# Tuning a nanobody against a PemK/MazF family toxin

The target is a PemK/MazF family toxin from a type II toxin-antitoxin system of Alphaproteobacteria, and the binder is a 112-residue nanobody.

Target sequence, possibly a single domain: MTFEPFDVVVLPFPYSDRLAEKRRPALVVSAAGMGASLERLWVAMITTDRDRRLFGDASIGDPDAAGLPAASIIRASKIATIELTHVVRRAGRLATADQDAARLALKACAGF

Starting nanobody: EVQLVESGGGLVQAGGSLRLSCVASGIILGDYQSAWYRQPPGNERDWVATIIWRLSASADSVKGRFTVSRDNAKNTLYLQMNSLEPEDTATYYCWDGYNRIWGQGTLVTVSS

Predicted structure:
């Protein structure tokens, strides 16, 4: 299964003292070829609107398209490499306006 | 009182230009996500342009004609609209992504 940039995926996150998984959304920011070739994705974390805003945050204007139950933020300053096998499912895909906001936020944080 | 107030709308002939302003009070626009949307008569609200930090993007339908900018000293977001077409006729709304606050809108009418 391939994932494209701006897909929203759900992945489990283990707790520090037990293997209790907490599923959370993340934004795919890597090219589909990277996932196919290396079985890895780069993801930006997605968090709730109640979180403190940081540089490079972008609010998701259409959470329904993204498959998100609540108002959420793309935190472009928090990028992780994840193994493809850790992806639980694809929840949705950012709407066009949100994809463009994400591109700007990622560029701002990456320095390109 | 927290609000966004748009101004600069009006009647303009096709091919003309307008500059819209959105003054924020009670909040700081800062380097966070700010955007312009528009609602054509009888249609849904469409994304026009977004600025995050010093980077901006615009919808394909206005690319090369509309430019979003921000003056943080004046806490004001701008939309420079050039080469206006009758299809640009809409109420234009300012949006603050941090607080998810909308302005009241300013009407732009482009005559043929």
């Amino acid at each position: 299964m391939t994932f494209e940039p701006f897909d929203v995926v759900v992945l489990p996150f283990p707790y520090s003292d037990r293997l209790a998984e907490k599923r959370r959304p993340a934004l795919v920011v890597s090219a589909a070829g990277m996932g196919a070739s290396l079985e890895r994705l780069w993801v930006a974390m997605i968090t709730t609107d109640r979180d403190r805003r940081l540089f490079g945050d972008a609010s998701i204007g259409d959470p329904d398209a993204a498959g998100l139950p609540a108002a959420s933020i793309i935190r472009a300053s928090k990028i992780a490499t994840i193994e493809l096998t850790h992806v639980v499912r694809r929840a949705g895909r950012l709407a066009t306006a949100d994809q463009d906001a994400a591109r700007l936020a990622l560029k701002a944080c990456a320095g390109f | 009182e927290v609000q966004l107030v748009e101004s600069g709308g009006g009647l303009v002939q096709a091919g003309g230009s307008l500059r819209l302003s959105c003054v924020a009070s009670g909040i700081i626009l800062g380097d966070y996500q700010s955007a312009w949307y528009r609602q054509p008569p009888g249609n849904e609200r469409d994304w026009v342009a977004t600025i995050i930090w010093r980077l901006s993007a615009s919808a394909d339908s206005v690319k090369g004609r509309f430019t979003v900018s921000r003056d943080n000293a004046k806490n004001t977001l701008y939309l420079q609209m050039n080469s206006l077409e009758p299809e640009d006729t809409a109420t234009y709304y300012c949006w603050d992504g941090y607080n998810r606050i909308w302005g009241q809108g300013t009407l732009v009418t482009v005559s043929s």

The site combines a target helix bearing D100 and L104 with loops and strands around D49, R53 and S59. The nanobody's CDR2 loop lies against the helix, while CDR1 and CDR3 meet the more polar surface beside it. Numbering runs sequentially along each chain and follows no antibody scheme. Every structure and change in binding described here is computed rather than measured.

## Round 1: Y32->K

With Y32->K, the nanobody is predicted to grip the target worse. The CDR1 tyrosine rests against target R53, whereas lysine finds no lasting partner. An aromatic ring probably suits an arginine neighbour better than a flexible, positive chain does. The starting sequence remains the working design.

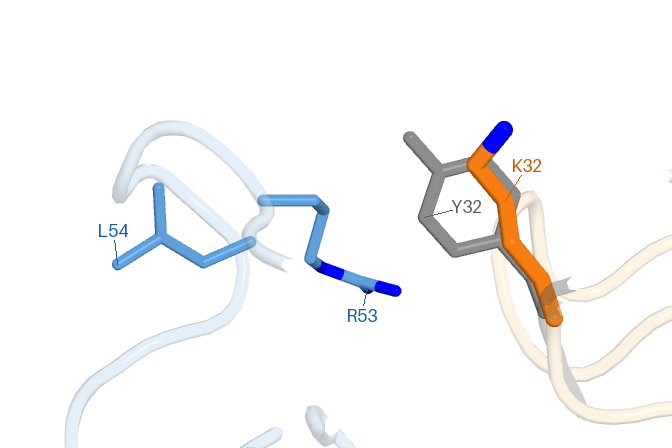
Y32->K is shown with the old side chain in gray, the new one in orange, and target R53 and L54 in blue. The close-ups each come from a single predicted structure, whose polar contacts are dashed; the discussion ignores those that don't recur across predictions.

## Round 2: R100->K

The predicted effect of R100->K on binding is strongly negative. This CDR3 arginine forms a salt bridge with target D49, touches target A71, and hydrogen-bonds to the target backbone at I60 and S72. Lysine holds none of these contacts despite its matching charge, suggesting that arginine's broad array of hydrogen-bond donors matters. Arginine stays.

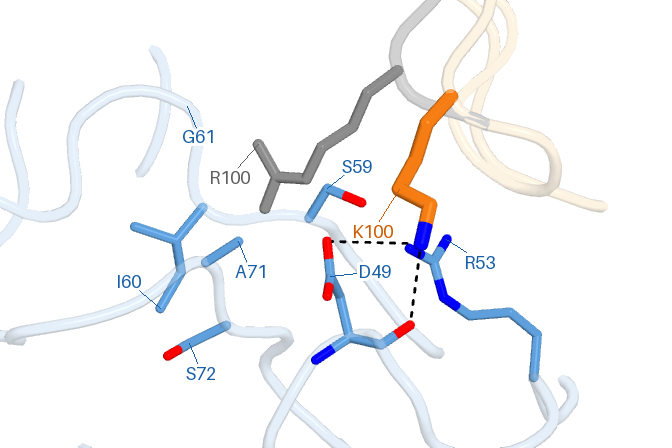
R100->K appears with target D49, I60, A71 and S72.

## Round 3: G97->D

G97->D yields a far looser predicted binder. The backbone of this CDR3 glycine hydrogen-bonds to target S59. With aspartate, the nanobody cannot be placed reliably, so crowding by the charged side chain is only a possible explanation. Glycine is kept.

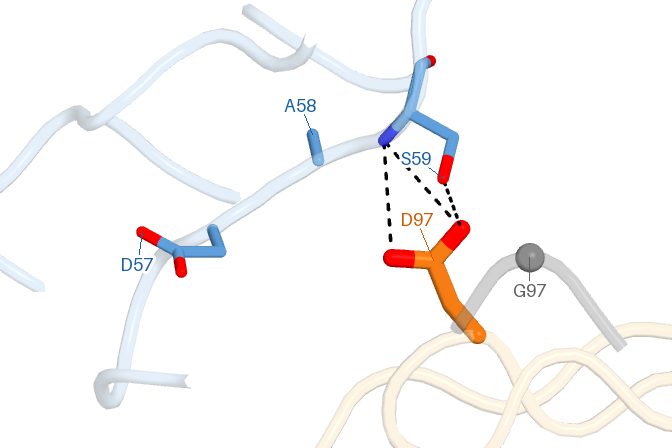
G97->D is drawn beside target D57, A58 and S59.

## Round 4: Y98->L

With Y98->L, the nanobody is expected to grip the target better. Leucine preserves this CDR3 position's packing against target R53, though its backbone hydrogen bond to that residue disappears. Meanwhile, binder Y32 gains contact with target A58 and a hydrogen bond to the backbone of target S59. The smaller side chain may let CDR1 settle closer. L98 enters the working design.

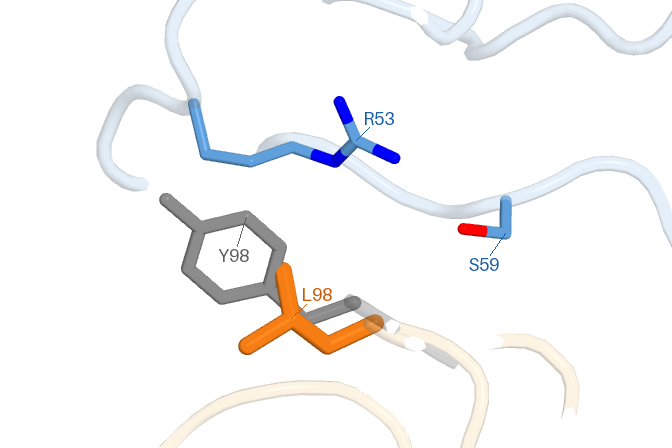
Y98->L is shown near target R53 and S59.

## Round 5: Q33->Y

The computed effect of Q33->Y is strongly negative. The CDR1 glutamine lies against target A58 and S59 and hydrogen-bonds to the latter's backbone. A bulky ring may not fit there, but the variant gives no trustworthy bound arrangement in which to check. Glutamine remains.

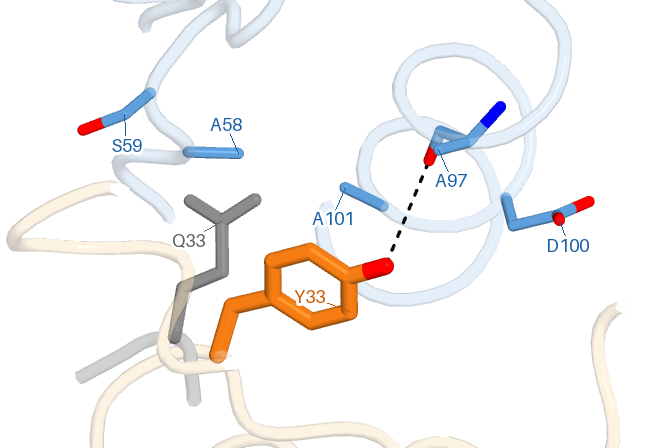
Q33->Y appears with target A58, S59, A97, D100 and A101.

## Round 6: G97->T and R100->L

Together, G97->T and R100->L yield a much looser modelled binder. Threonine adds hydrogen bonds to target S59, but leucine trades arginine's whole polar network for packing against target R50. The nanobody shifts, and its Y32 loses contacts with target R53, D57 and A58. Neither substitution can be blamed alone, and both are dropped.

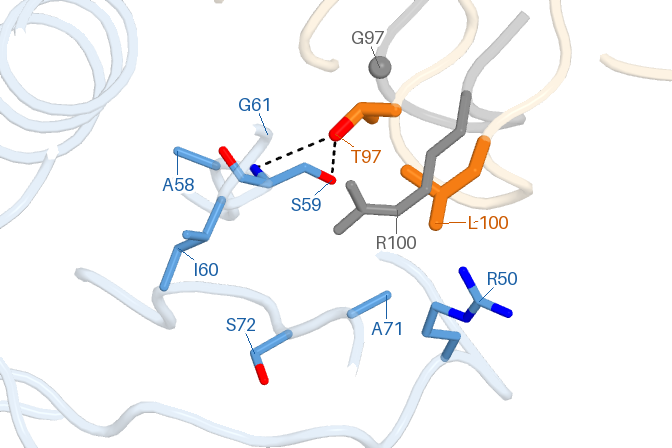
G97->T and R100->L are drawn with target R50, S59, I60 and S72.

## Round 7: I52->F

With I52->F, the predicted grip is far worse. In CDR2, isoleucine sits against target A101 and L104. Phenylalanine reaches target G56, D57, L104 and A105, but binder W53 and L55 both lose target A108. The larger ring seems to make its contacts at its neighbours' expense, and isoleucine is retained.

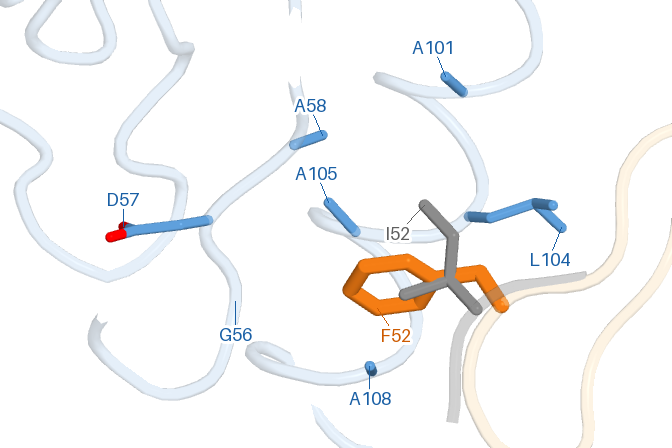
I52->F is shown among target G56, D57, L104, A105 and A108.

## Round 8: R100->K

Now tested alongside L98, R100->K has a strongly negative predicted effect. The salt bridge to target D49 and the backbone hydrogen bonds vanish again. This time lysine lies near target R50 and R53, where like charges probably repel, and binder Y32 also loses contacts. The working design keeps arginine.

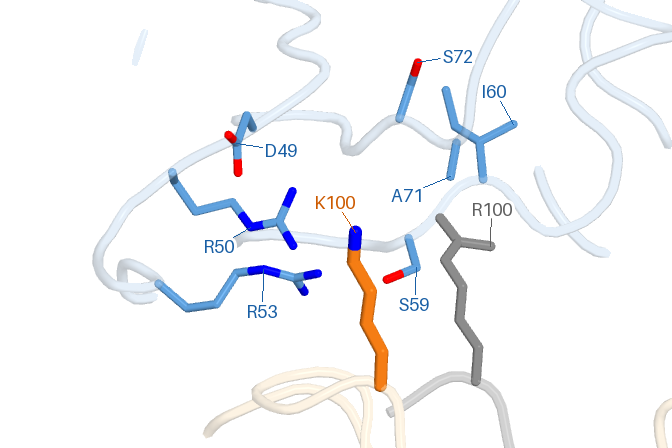
R100->K appears with target D49, R50 and R53.

## Round 9: S56->N

S56->N yields a binder predicted to be about equivalent to the working design. Both serine and asparagine merely graze target L104, so this CDR2 position seems to offer either one little to do. Serine stays.

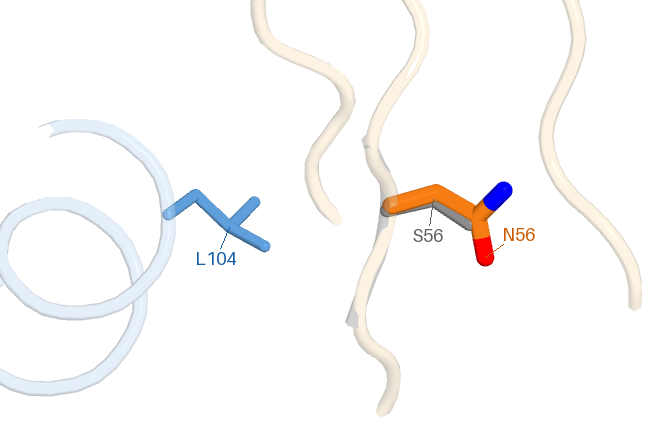
S56->N is drawn beside target L104.

## Round 10: Y32->E and G97->S

With Y32->E and G97->S, the nanobody is expected to grip far worse. Tyrosine hydrogen-bonds to target R53 and S59 and lies against D57 and A58, while glutamate only brushes the target loop from R53 to F55. Serine bonds to target R53 in place of glycine's link to S59, and binder Q33 loses its packing on that strand. Placing a negative charge near an arginine is apparently not enough, and the pair is discarded.

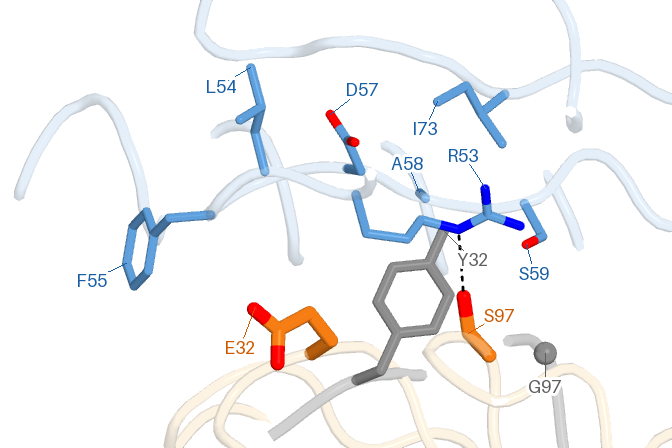
Y32->E and G97->S are shown with target R53, L54, F55 and S59.

## Round 11: I28->P and A57->S

The predicted effect of I28->P with A57->S is positive. In CDR2, serine keeps alanine's contact with target L104 and adds a hydrogen bond to target D100. Binder W53 gains target L54 and G56, binder I52 exchanges target A101 for A58, and binder Q33 lets go of A58.

Neither isoleucine nor proline at binder position 28 touches the target steadily, although proline might stiffen CDR1. The new hydrogen bond is an appealing explanation, but the two contributions cannot be separated. Both substitutions join the working design.

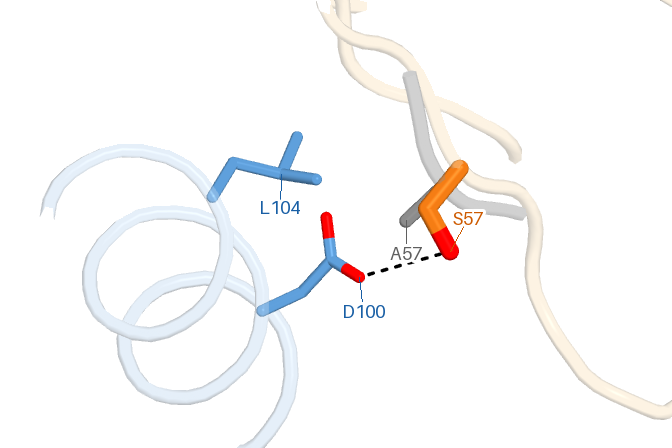
A57->S appears beside target D100 and L104.

## Round 12: I52->Y and G97->N

I52->Y with G97->N yields a far looser computed binder. Tyrosine hydrogen-bonds to the target backbone at G56 and D57, and asparagine does so at S59. Yet the nanobody moves, and its Y32 loses contacts with target R53, D57 and A58. The added bulk plausibly costs more in overall fit than the new bonds repay. Neither is kept.

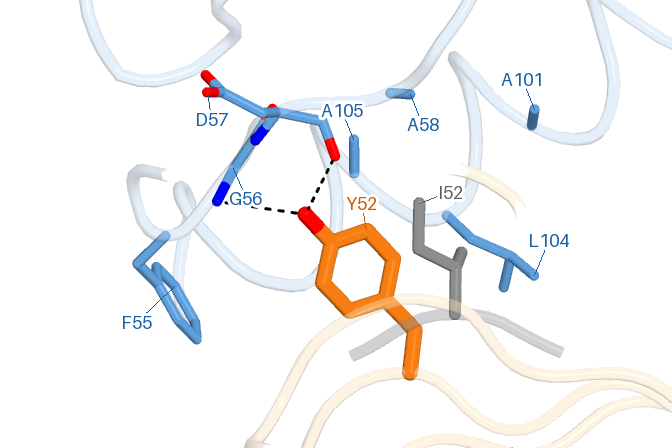
I52->Y is drawn with target G56, D57, L104 and A105.

## Round 13: Y32->G and W53->A

With Y32->G and W53->A, the modelled grip is far worse. The CDR2 tryptophan spans target L54 through D57 and reaches A105 and A108 on the helix, whereas alanine touches only target F55. Glycine keeps none of the tyrosine's contacts. Removing two large aromatic surfaces likely explains the loss, in unknown shares, and both rings stay in the working design.

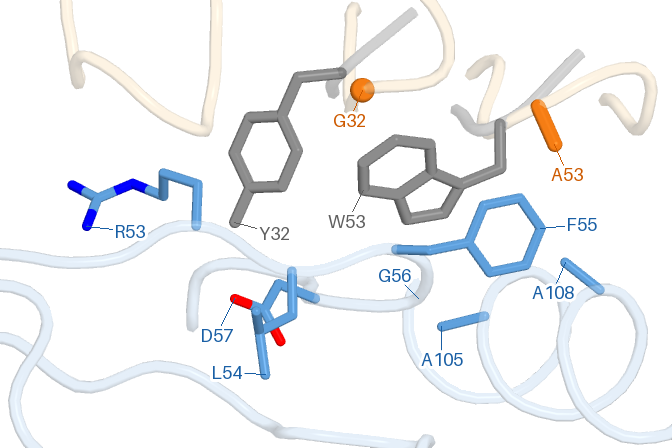
Y32->G and W53->A are shown with target R53, F55, D57 and A108.

## Round 14: W95->K

The expected effect of W95->K is strongly negative. This CDR3 tryptophan covers target G61, while lysine makes no stable contact. CDR1 also rearranges: binder I27 and P28 engage target R53 as binder Y32 loses several contacts. The tryptophan may therefore help position nearby loops, and it is retained.

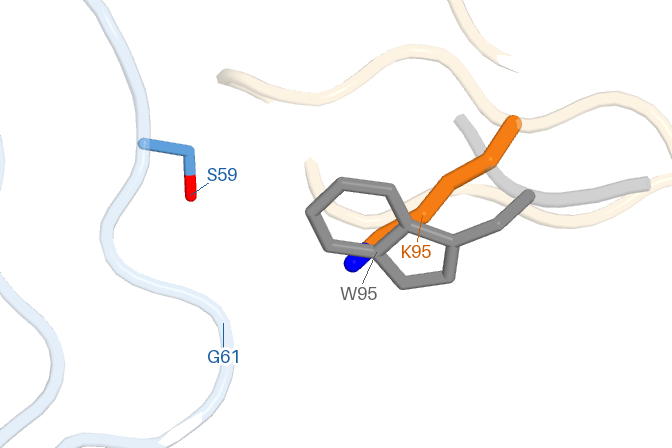
W95->K appears near target S59 and G61.

## Round 15: Y32->N and I52->V

Y32->N with I52->V yields a much looser predicted binder. Asparagine holds none of the tyrosine's contacts. Valine keeps target L104 and exchanges A58 for A105, while binder W53 loses part of its hold on the target from L54 to D57. Either shortened side chain could contribute, and both are set aside.

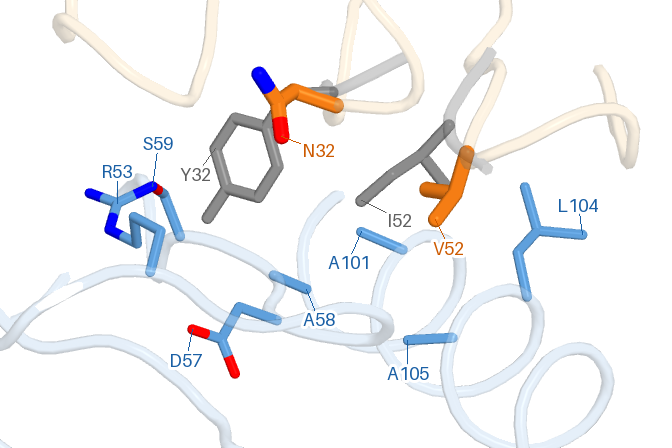
Y32->N and I52->V are drawn with target R53, A58, S59 and L104.

## Round 16: I52->T

With I52->T, the nanobody is predicted to grip far worse. Threonine touches target L104 but loses A58, and binder W53 no longer packs against target D57 or A105. Since the larger phenylalanine also fares badly, isoleucine's particular size and nonpolar shape probably help seat the neighbouring tryptophan. Isoleucine stays.

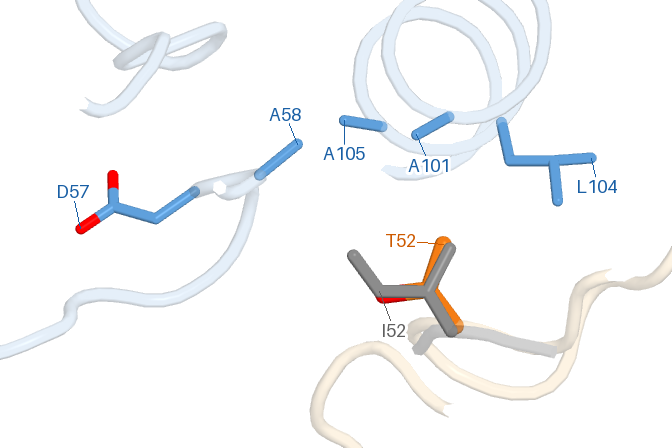
I52->T is shown with target D57, A58, L104 and A105.

## The final design

The best design comes from round 11 and carries I28->P, A57->S and Y98->L. It is predicted to bind far better than the starting nanobody, and its interface is modelled with confidence.

Final sequence: EVQLVESGGGLVQAGGSLRLSCVASGIPLGDYQSAWYRQPPGNERDWVATIIWRLSSSADSVKGRFTVSRDNAKNTLYLQMNSLEPEDTATYYCWDGLNRIWGQGTLVTVSS

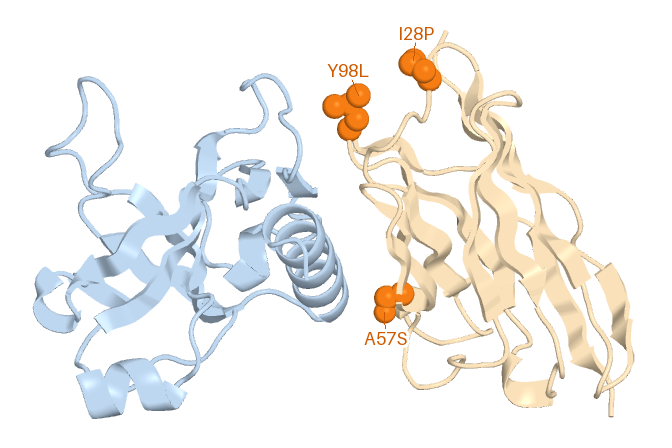
The whole final complex shows the target in pale blue and the binder in pale orange, with side chains that differ from the start as orange spheres.

## What this target wants

On the polar side of the site, the predictions favor arginine at binder position 100, joining target D49 to nearby backbone, and tyrosine at 32, combining packing and hydrogen bonds around target R53 and S59. Nearby, they favor binder Q33, W95 and G97, with leucine over tyrosine at 98.

Toward the helix, they favor a medium-sized, nonpolar isoleucine at binder position 52. Binder W53 makes broad contacts, and a small polar S57 reaches target D100, though each is tested only in a pair, S57 together with P28. Binder Y37, W47, T50 and L55 complete the modelled packing but are untested.

The predictions argue against lysine at binder positions 32, 95 and 100, tyrosine at 33, a ring or a smaller polar group at 52, and probably added bulk at 97. They favor extra hydrogen bonds where the surrounding fit is largely preserved.